# Editing a nanobody against the divalent-cation tolerance protein CutA

The target was CutA from Hyphomicrobiales: MIDTDDPIRLIYSTFATIEDAERCGSALVTQKLAACVNILPRMISIYEWNAALSHEEEVVMIVKTRQAVLERALTALQDLHPYDTPALIVLDTVSVNPAYADWLRAQTRAS

The starting nanobody was: ELQLVESGGGLVQAGGSLTVSCAASGDTSGIKSMGWSRQAPGKERELVAEIARRGATYYADTVKGRFTISRDNAKNTLYLQMNSLKPEDTAMYYCAAKLGVRRGSDKKHWGQGTQVTVSG

Predicted structure:
Amino acid sequence: MIDTDDPIRLIYSTFATIEDAERCGSALVTQKLAACVNILPRMISIYEWNAALSHEEEVVMIVKTRQAVLERALTALQDLHPYDTPALIVLDTVSVNPAYADWLRAQTRAS
Amino acid sequence: ELQLVESGGGLVQAGGSLTVSCAASGDTSGIKSMGWSRQAPGKERELVAEIARRGATYYADTVKGRFTISRDNAKNTLYLQMNSLKPEDTAMYYCAAKLGVRRGSDKKHWGQGTQVTVSG
């Protein structure tokens, strides 16, 4: 079921260090641009760069926000992110349990 | 070639206010963000506040609501307005500039620091 009433959105991003992820995540939550962020402290990134295959340890951050706040959240995250070309991938949600959605919307209400 | 010079530190009474500034010179075109860190004797340096190129800000929990970071791009100068100062804010305050990277941790450029002393 698609919820068309200001749907919940996730932002997927990655960082080299937990420190950078925590800094960016804290800024988003404090500014009410995200209800919370989840930081997964270790993942393996495999990618090609300069014709060589790289294996790097990185950090994943999942941002929980809503459509009405999304563009401001993306702008702030892009601005604070240490990478020149960060991954900022928006994920749609099929459904979110109502109590959690209500809490999330309350946490991202502008003051 | 990038140089950062802090100024404006000094002695101030608890409850008072102080503004420190950081003048950037040399090649500033690659700076993605600037910030203030502080280090008290015997403690690790901690990030206090940061402002990114488009104005997004970060504040440590210990200074939220009391400190304001700002930047004057025409003067290449970073400011930290510190209000409601506490003795716990006593530290050497360092300016830092971060350059954007494609991968990995930022490379930071540091100034020499300016001392802020808050007396009770």
């Amino acid at each position: 079921m698609i919820d068309t009433d200001d749907p919940i959105r996730l932002i997927y991003s990655t960082f080299a260090t937990i420190e950078d992820a925590e800094r960016c995540g804290s800024a988003l939550v404090t500014q009410k641009l995200a209800a919370c962020v989840n930081i997964l402290p270790r993942m393996i990134s495999i990618y090609e760069w300069n014709a060589a295959l790289s294996h790097e340890e990185e950090v994943v951050m999942i941002v929980k926000t809503r459509q009405a706040v999304l563009e401001r959240a993306l702008t702030a995250l892009q601005d604070l992110h240490p990478y020149d070309t960060p991954a900022l991938i928006v994920l749609d949600t099929v459904s979110v349990n109502p109590a959690y959605a209500d809490w999330l919307r309350a946490q991202t209400r502008a003051s | 070639e990038l140089q950062l010079v802090e100024s404006g530190g000094g002695l101030v009474q608890a409850g008072g206010s102080l503004t420190v500034s950081c003048a950037a010179s040399g090649d500033t075109s690659g700076i993605k963000s600037m910030g203030w860190s502080r280090q008290a004797p015997g403690k690790e340096r901690e990030l206090v506040a940061e402002i990114a190129r488009r104005g997004a800000t970060y504040y440590a929990d210990t200074v939220k609501g009391r400190f304001t970071i700002s930047r004057d791009n025409a003067k290449n100068t970073l400011y930290l307005q510190m209000n409601s100062l506490k003795p716990e804010d006593t530290a050497m305050y360092y300016c830092a500039a971060k350059l954007g990277v494609r991968r990995g941790s930022d490379k930071k450029h540091w100034g020499q620091g300016t001392q802020v002393t808050v007396s009770g």

The site on CutA comprised a helix bearing Asp20, Arg23 and Gln31, another ending at Asp79 and Leu80, the following loop from His81 to Asp84, and a strand carrying Tyr47 and Trp49. The nanobody's CDR2 lay against the helices, CDR1 reached the loop, and CDR3 spanned loop and strand. Numbering is sequential along each chain and follows no antibody scheme.

All structures and binding changes here were computed, and none was confirmed by measurement. Each round made one edit to the template, meaning the best design up to that point.

## Round 1: Arg54Leu

Arg54 in CDR2, which lay against target Asp79 and hydrogen-bonded to it through the main chain, became leucine. Predicted binding was about the same, and the template stayed. Leucine kept both contacts, suggesting that neither needed the positive charge.

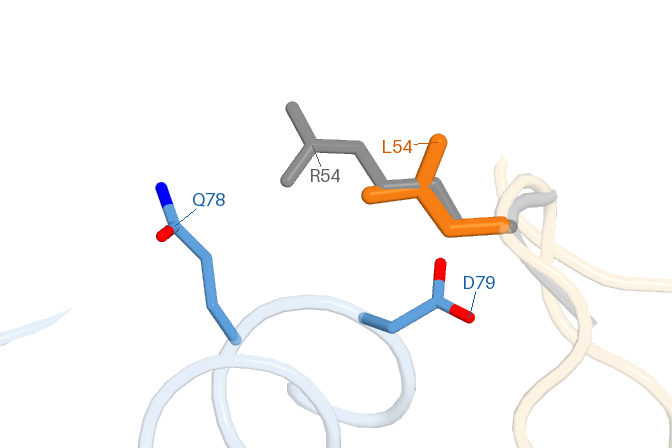
Arg54Leu beside target Gln78 and Asp79, with the old side chain gray, the new one orange and target residues blue. Only one of the repeated predictions is pictured each time, with dashes for its possible hydrogen bonds; the discussion ignores those that don't recur across predictions.

## Round 2: Val101Pro

Proline replaced CDR3's Val101, whose backbone hydrogen-bonded to that of target Pro82 and Asp84. The variant came out behind in the prediction and was dropped. It could not be placed reliably. Proline lacks an amide hydrogen and restricts the main chain, either of which could have spoiled the pairing.

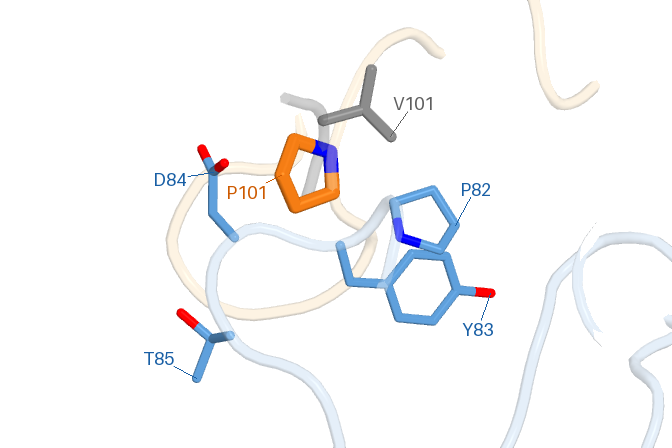
Val101Pro with target Pro82 through Thr85.

## Round 3: Lys98Arg

Lys98 in CDR3, close to the similarly charged target Arg23, became arginine. This was predicted to boost binding greatly, and the variant became the template. Arg98 formed a salt bridge with target Asp20 and rested against Arg23 despite their shared charge. Its longer reach and flat guanidinium group probably suited this acid-and-base pair better than lysine's amine.

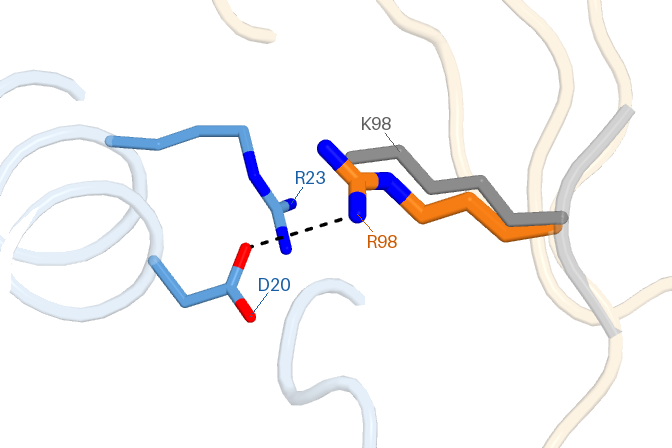
Lys98Arg with target Asp20 and Arg23.

## Round 4: Val101Phe

Phenylalanine replaced the binder's Val101, which now touched target Tyr83 as well as pairing with Pro82 and Asp84. The variant scored far below the template. Only the backbone bond to Asp84 survived, so the bulky ring may have pushed CDR3 out of alignment with the target loop.

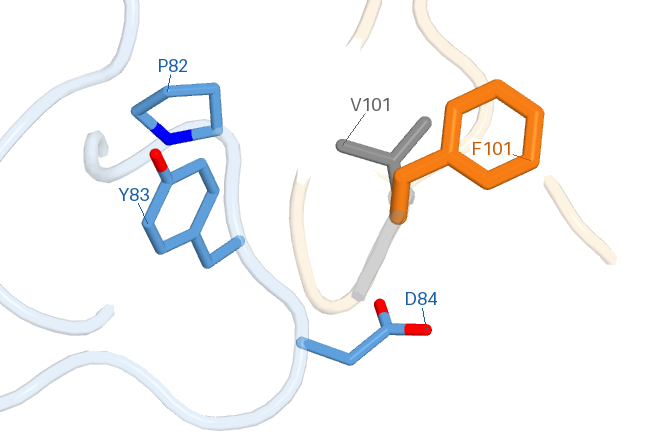
Val101Phe with target Pro82, Tyr83 and Asp84.

## Round 5: Ser105Asn

Ser105 in CDR3, which only grazed target Ala16 and Thr17, became asparagine. The variant scored about level with the template and was not kept. Asparagine remained just as peripheral, which likely explained the tolerance. A salt bridge appeared between binder Arg54 and target Asp79 without evident benefit.

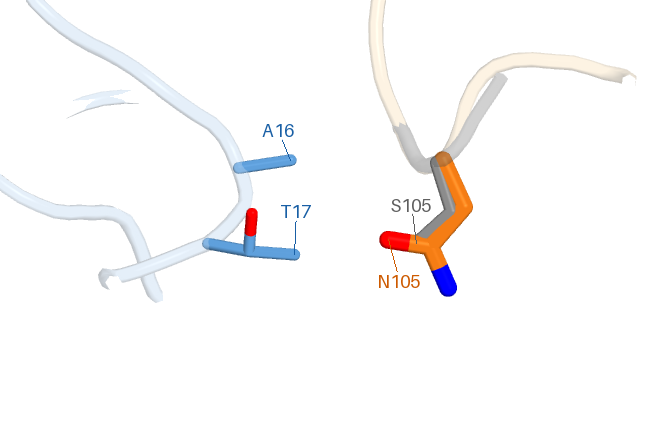
Ser105Asn with target Ala16 and Thr17.

## Round 6: Lys32Thr

Threonine replaced CDR1's Lys32, which hydrogen-bonded to the backbone of target Gln78, Asp79 and His81 and lay along His81 and Pro82. The edit was predicted to diminish binding sharply, and no dependable pose emerged. Lysine's amine probably capped the carbonyls exposed at the helix end, a job for which threonine lacks both length and charge.

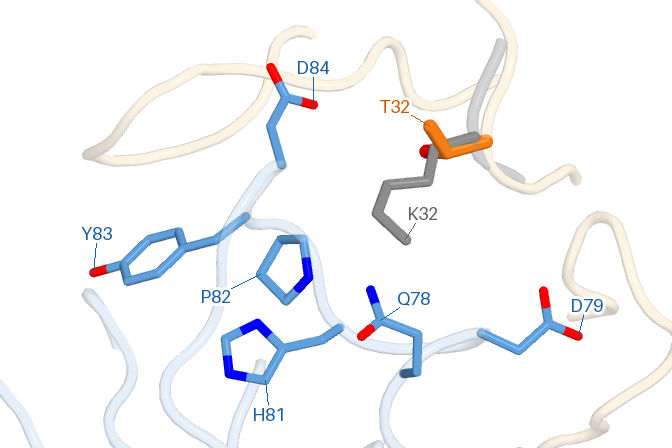
Lys32Thr with target Gln78, Asp79 and His81 through Asp84.

## Round 7: Lys32Met

The same lysine, bonded to the target's helix end, next became methionine. This variant came out far behind in the prediction, with its placement uncertain. Methionine offers much of lysine's length but no amine, which pointed to the charged, hydrogen-bonding tip as the important part.

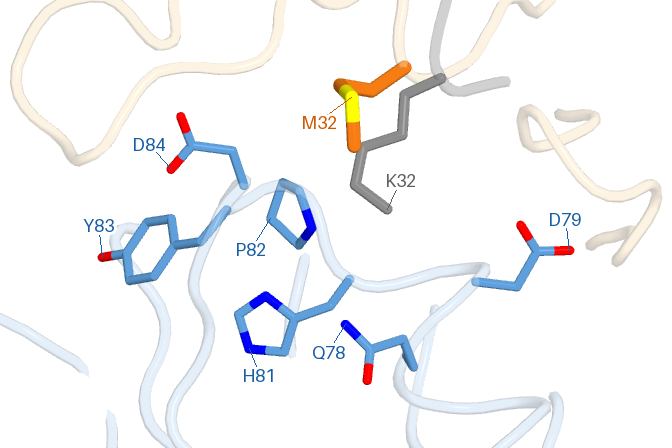
Lys32Met with target Gln78, Asp79 and His81 through Asp84.

## Round 8: Tyr58Asn

Tyr58 in CDR2, resting against target Arg23 and Ser26, was changed to asparagine. The variant scored far below the template and gave no trustworthy pose. A short polar amide may have been costly to bury against this helix, although the contacts could not establish the cause.

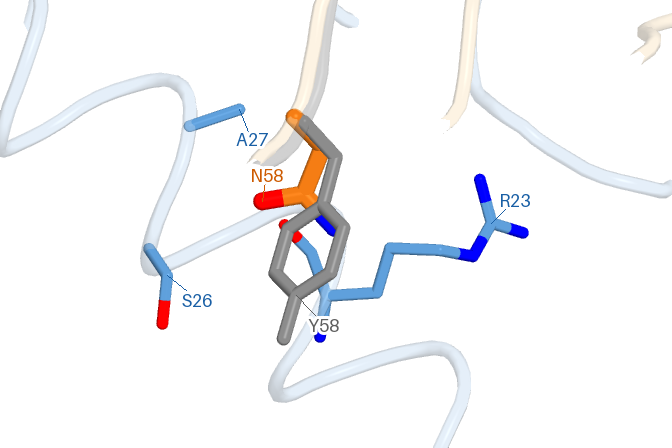
Tyr58Asn laid onto the template's pose, with target Arg23, Ser26 and Ala27.

## Round 9: Val101Ala

Alanine replaced the binder's Val101, which contacted target Pro82, Tyr83 and Asp84. Predicted binding hardly moved, and valine stayed. Alanine lost the Tyr83 contact but preserved the backbone pairing. Together with proline and phenylalanine, this suggested that main-chain geometry mattered more here than side-chain packing.

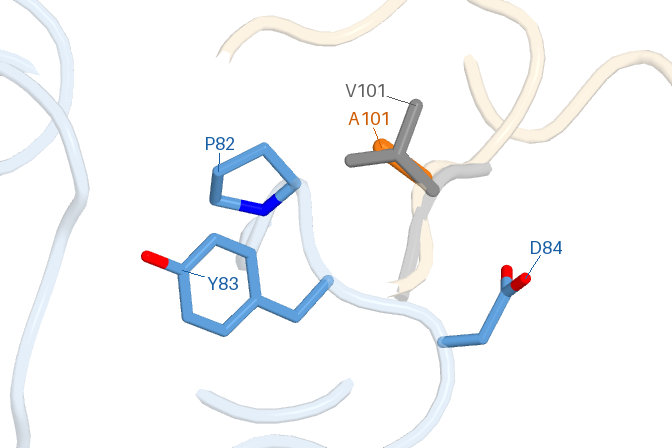
Val101Ala with target Pro82, Tyr83 and Asp84.

## Round 10: Ala56Leu

Leucine replaced CDR2's Ala56, which nestled among target Ala76, Asp79 and Leu80 and made a backbone hydrogen bond to Asp79. The edit was predicted to diminish binding greatly, leaving no convincing pose. The space that held a methyl group was probably too tight for leucine.

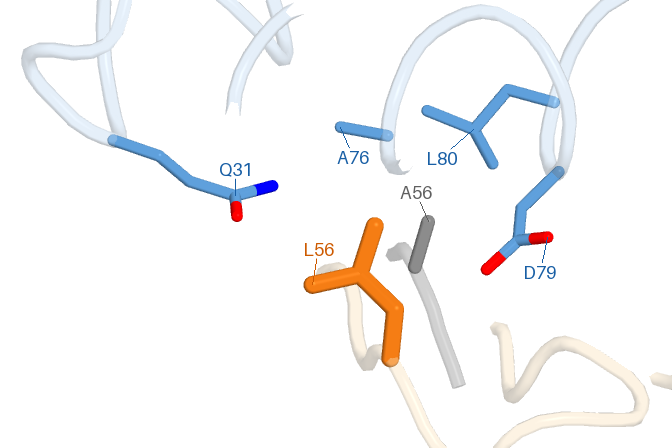
Ala56Leu with target Gln31, Ala76, Asp79 and Leu80.

## Round 11: Arg98Trp

The binder's Arg98, bridged to target Asp20 and lying against Arg23, became tryptophan. The variant came out far behind in the prediction, and its position on the target was unresolved. An indole cannot form the salt bridge, and its rigid bulk may also have fitted poorly.

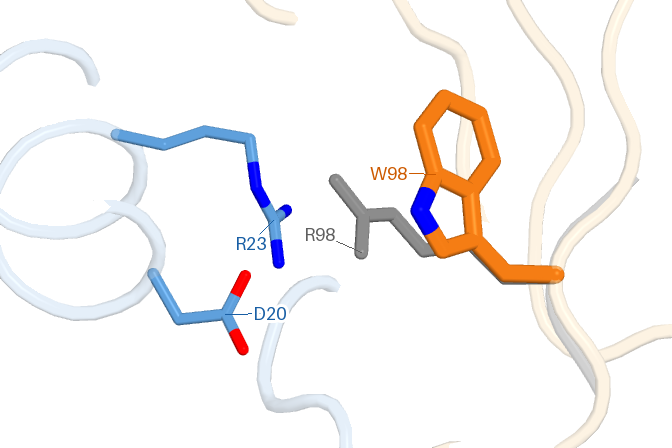
Arg98Trp with target Asp20 and Arg23.

## Round 12: Ala52Gly

Ala52 in CDR2, packed against target Asp79 and Leu80, was trimmed to glycine. The variant scored above the template and replaced it. Gly52 only brushed those residues, while binder Arg98 gained contact with target Pro82. Removing the methyl may have let the loops settle more comfortably, but the contacts did not clearly explain the gain.

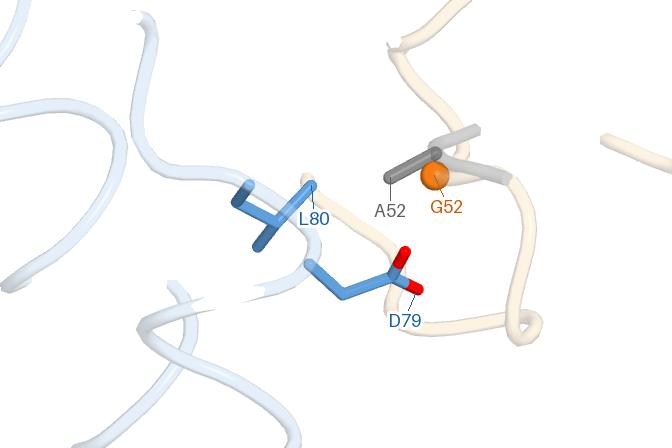
Ala52Gly with target Asp79 and Leu80.

## Round 13: Gly100Ala

Gly100 in CDR3, in faint contact with target Pro82 and Asp84, became alanine. The prediction was essentially unchanged, so the template stood. The new methyl met Asp84, but a small nonpolar contact with an acidic residue probably offered little.

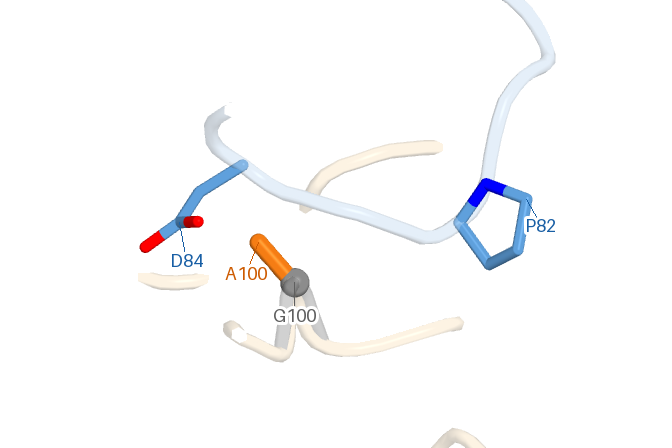
Gly100Ala with target Pro82 and Asp84.

## Round 14: Arg98Lys

The binder's Arg98, now touching target Pro82 as well as bridging to Asp20, was returned to lysine. The variant scored far below the template. Lysine lost both contacts yet stayed near the positive target Arg23, and binder Arg103 lost a hydrogen bond to target Ser45. As in round 3, positive charge alone seemed insufficient.

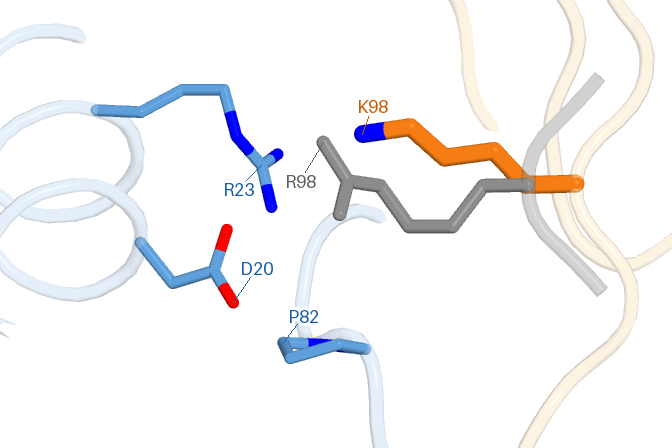
Arg98Lys with target Asp20, Arg23 and Pro82.

## Round 15: Val101Ala

Alanine was tried again, now in the Gly52 template, where Val101 still contacted target Pro82, Tyr83 and Asp84. The two designs came out roughly even in the prediction, and valine was retained. The backbone bonds again persisted without the Tyr83 contact, supporting the view that this packing was dispensable.

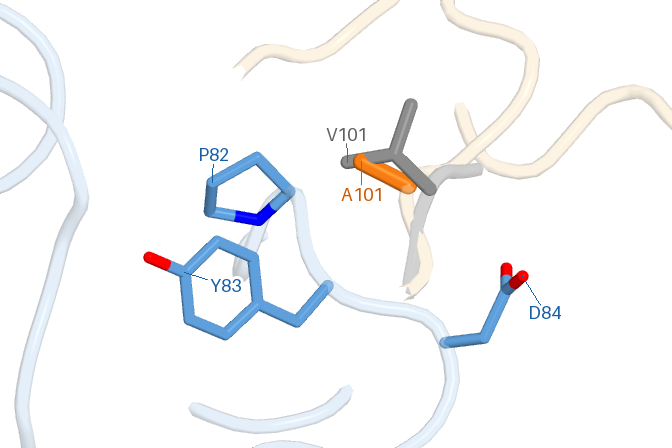
Val101Ala with target Pro82, Tyr83 and Asp84.

## Round 16: Ser33Ile

Ser33 in CDR1, which had no consistent contact with the target, became isoleucine. This was predicted to boost binding and was carried forward. Ile33 reached target Leu80, a hydrophobic pairing that plausibly accounted for the gain. CDR3 contacts also changed: the Gly104 backbone hydrogen-bonded to target Tyr83, while Arg98 left target Pro82 and Arg103 lost its bond to target Ser45.

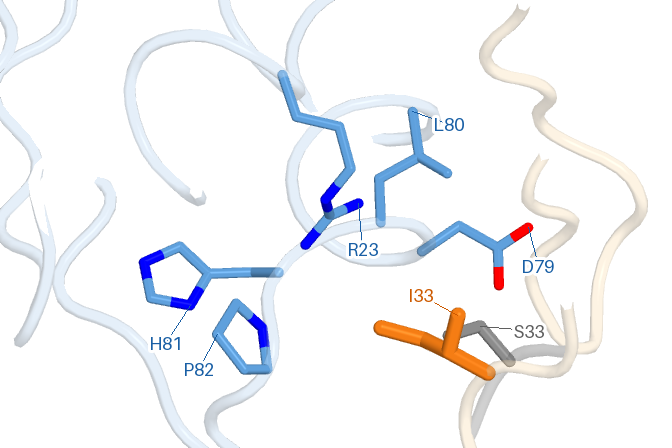
Ser33Ile with target Arg23 and Asp79 through Pro82.

## Round 17: Tyr58Ala

Alanine replaced the binder's Tyr58, which in this template leaned on target Arg23. The variant scored about the same and was not adopted. Alanine still touched Arg23, so the ring appeared unnecessary here. Asparagine's earlier penalty may therefore have reflected its polarity or backbone preferences, though the templates also differed.

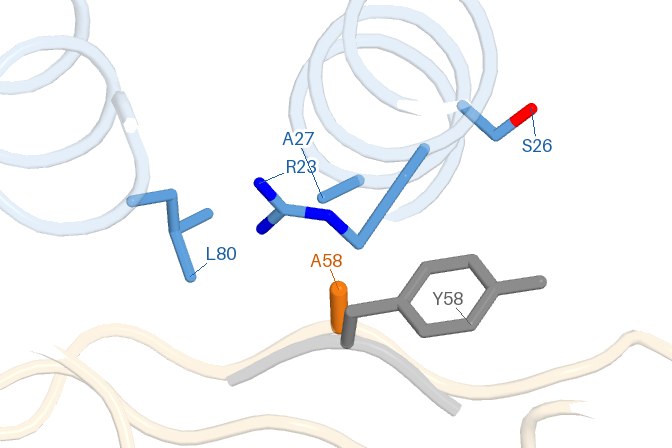
Tyr58Ala with target Arg23, Ser26, Ala27 and Leu80.

## The resulting design

The best design carried Ser33Ile + Ala52Gly + Lys98Arg. It came out far ahead of the start in the prediction, with a confidently modelled interface.

Its sequence was: ELQLVESGGGLVQAGGSLTVSCAASGDTSGIKIMGWSRQAPGKERELVAEIGRRGATYYADTVKGRFTISRDNAKNTLYLQMNSLKPEDTAMYYCAARLGVRRGSDKKHWGQGTQVTVSG

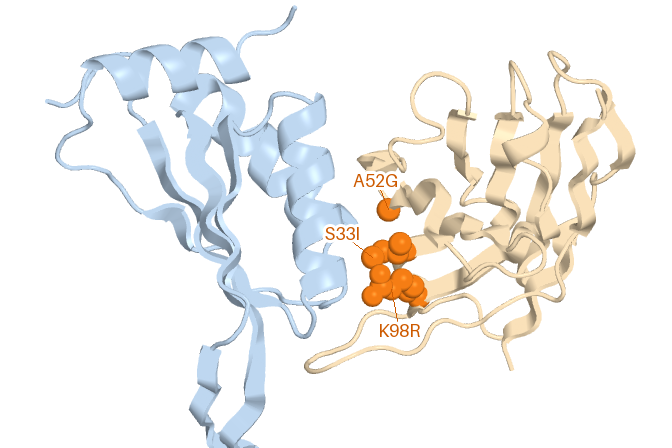
The whole final complex, with the target pale blue, the binder pale orange and side chains that differ from the start as orange spheres.

## What CutA wants from a binder

The predictions favored two specific basic residues on the binder: lysine at 32, addressing the target backbone at Gln78, Asp79 and His81, and arginine at 98, bridging to target Asp20 beside Arg23. Around target Asp79 and Leu80, they favored a close-lying CDR2 backbone, with glycine at 52 and alanine at 56, joined by a hydrophobic isoleucine at 33. Binder position 101 needed to maintain backbone pairing with target Pro82 and Asp84, which valine and alanine both did.

Binder positions 54, 100 and 105 tolerated the edits tried, and 58 accepted alanine. The predictions argued against threonine or methionine at 32, lysine or tryptophan at 98, leucine's bulk at 56, asparagine at 58, and proline or a large aromatic ring at 101.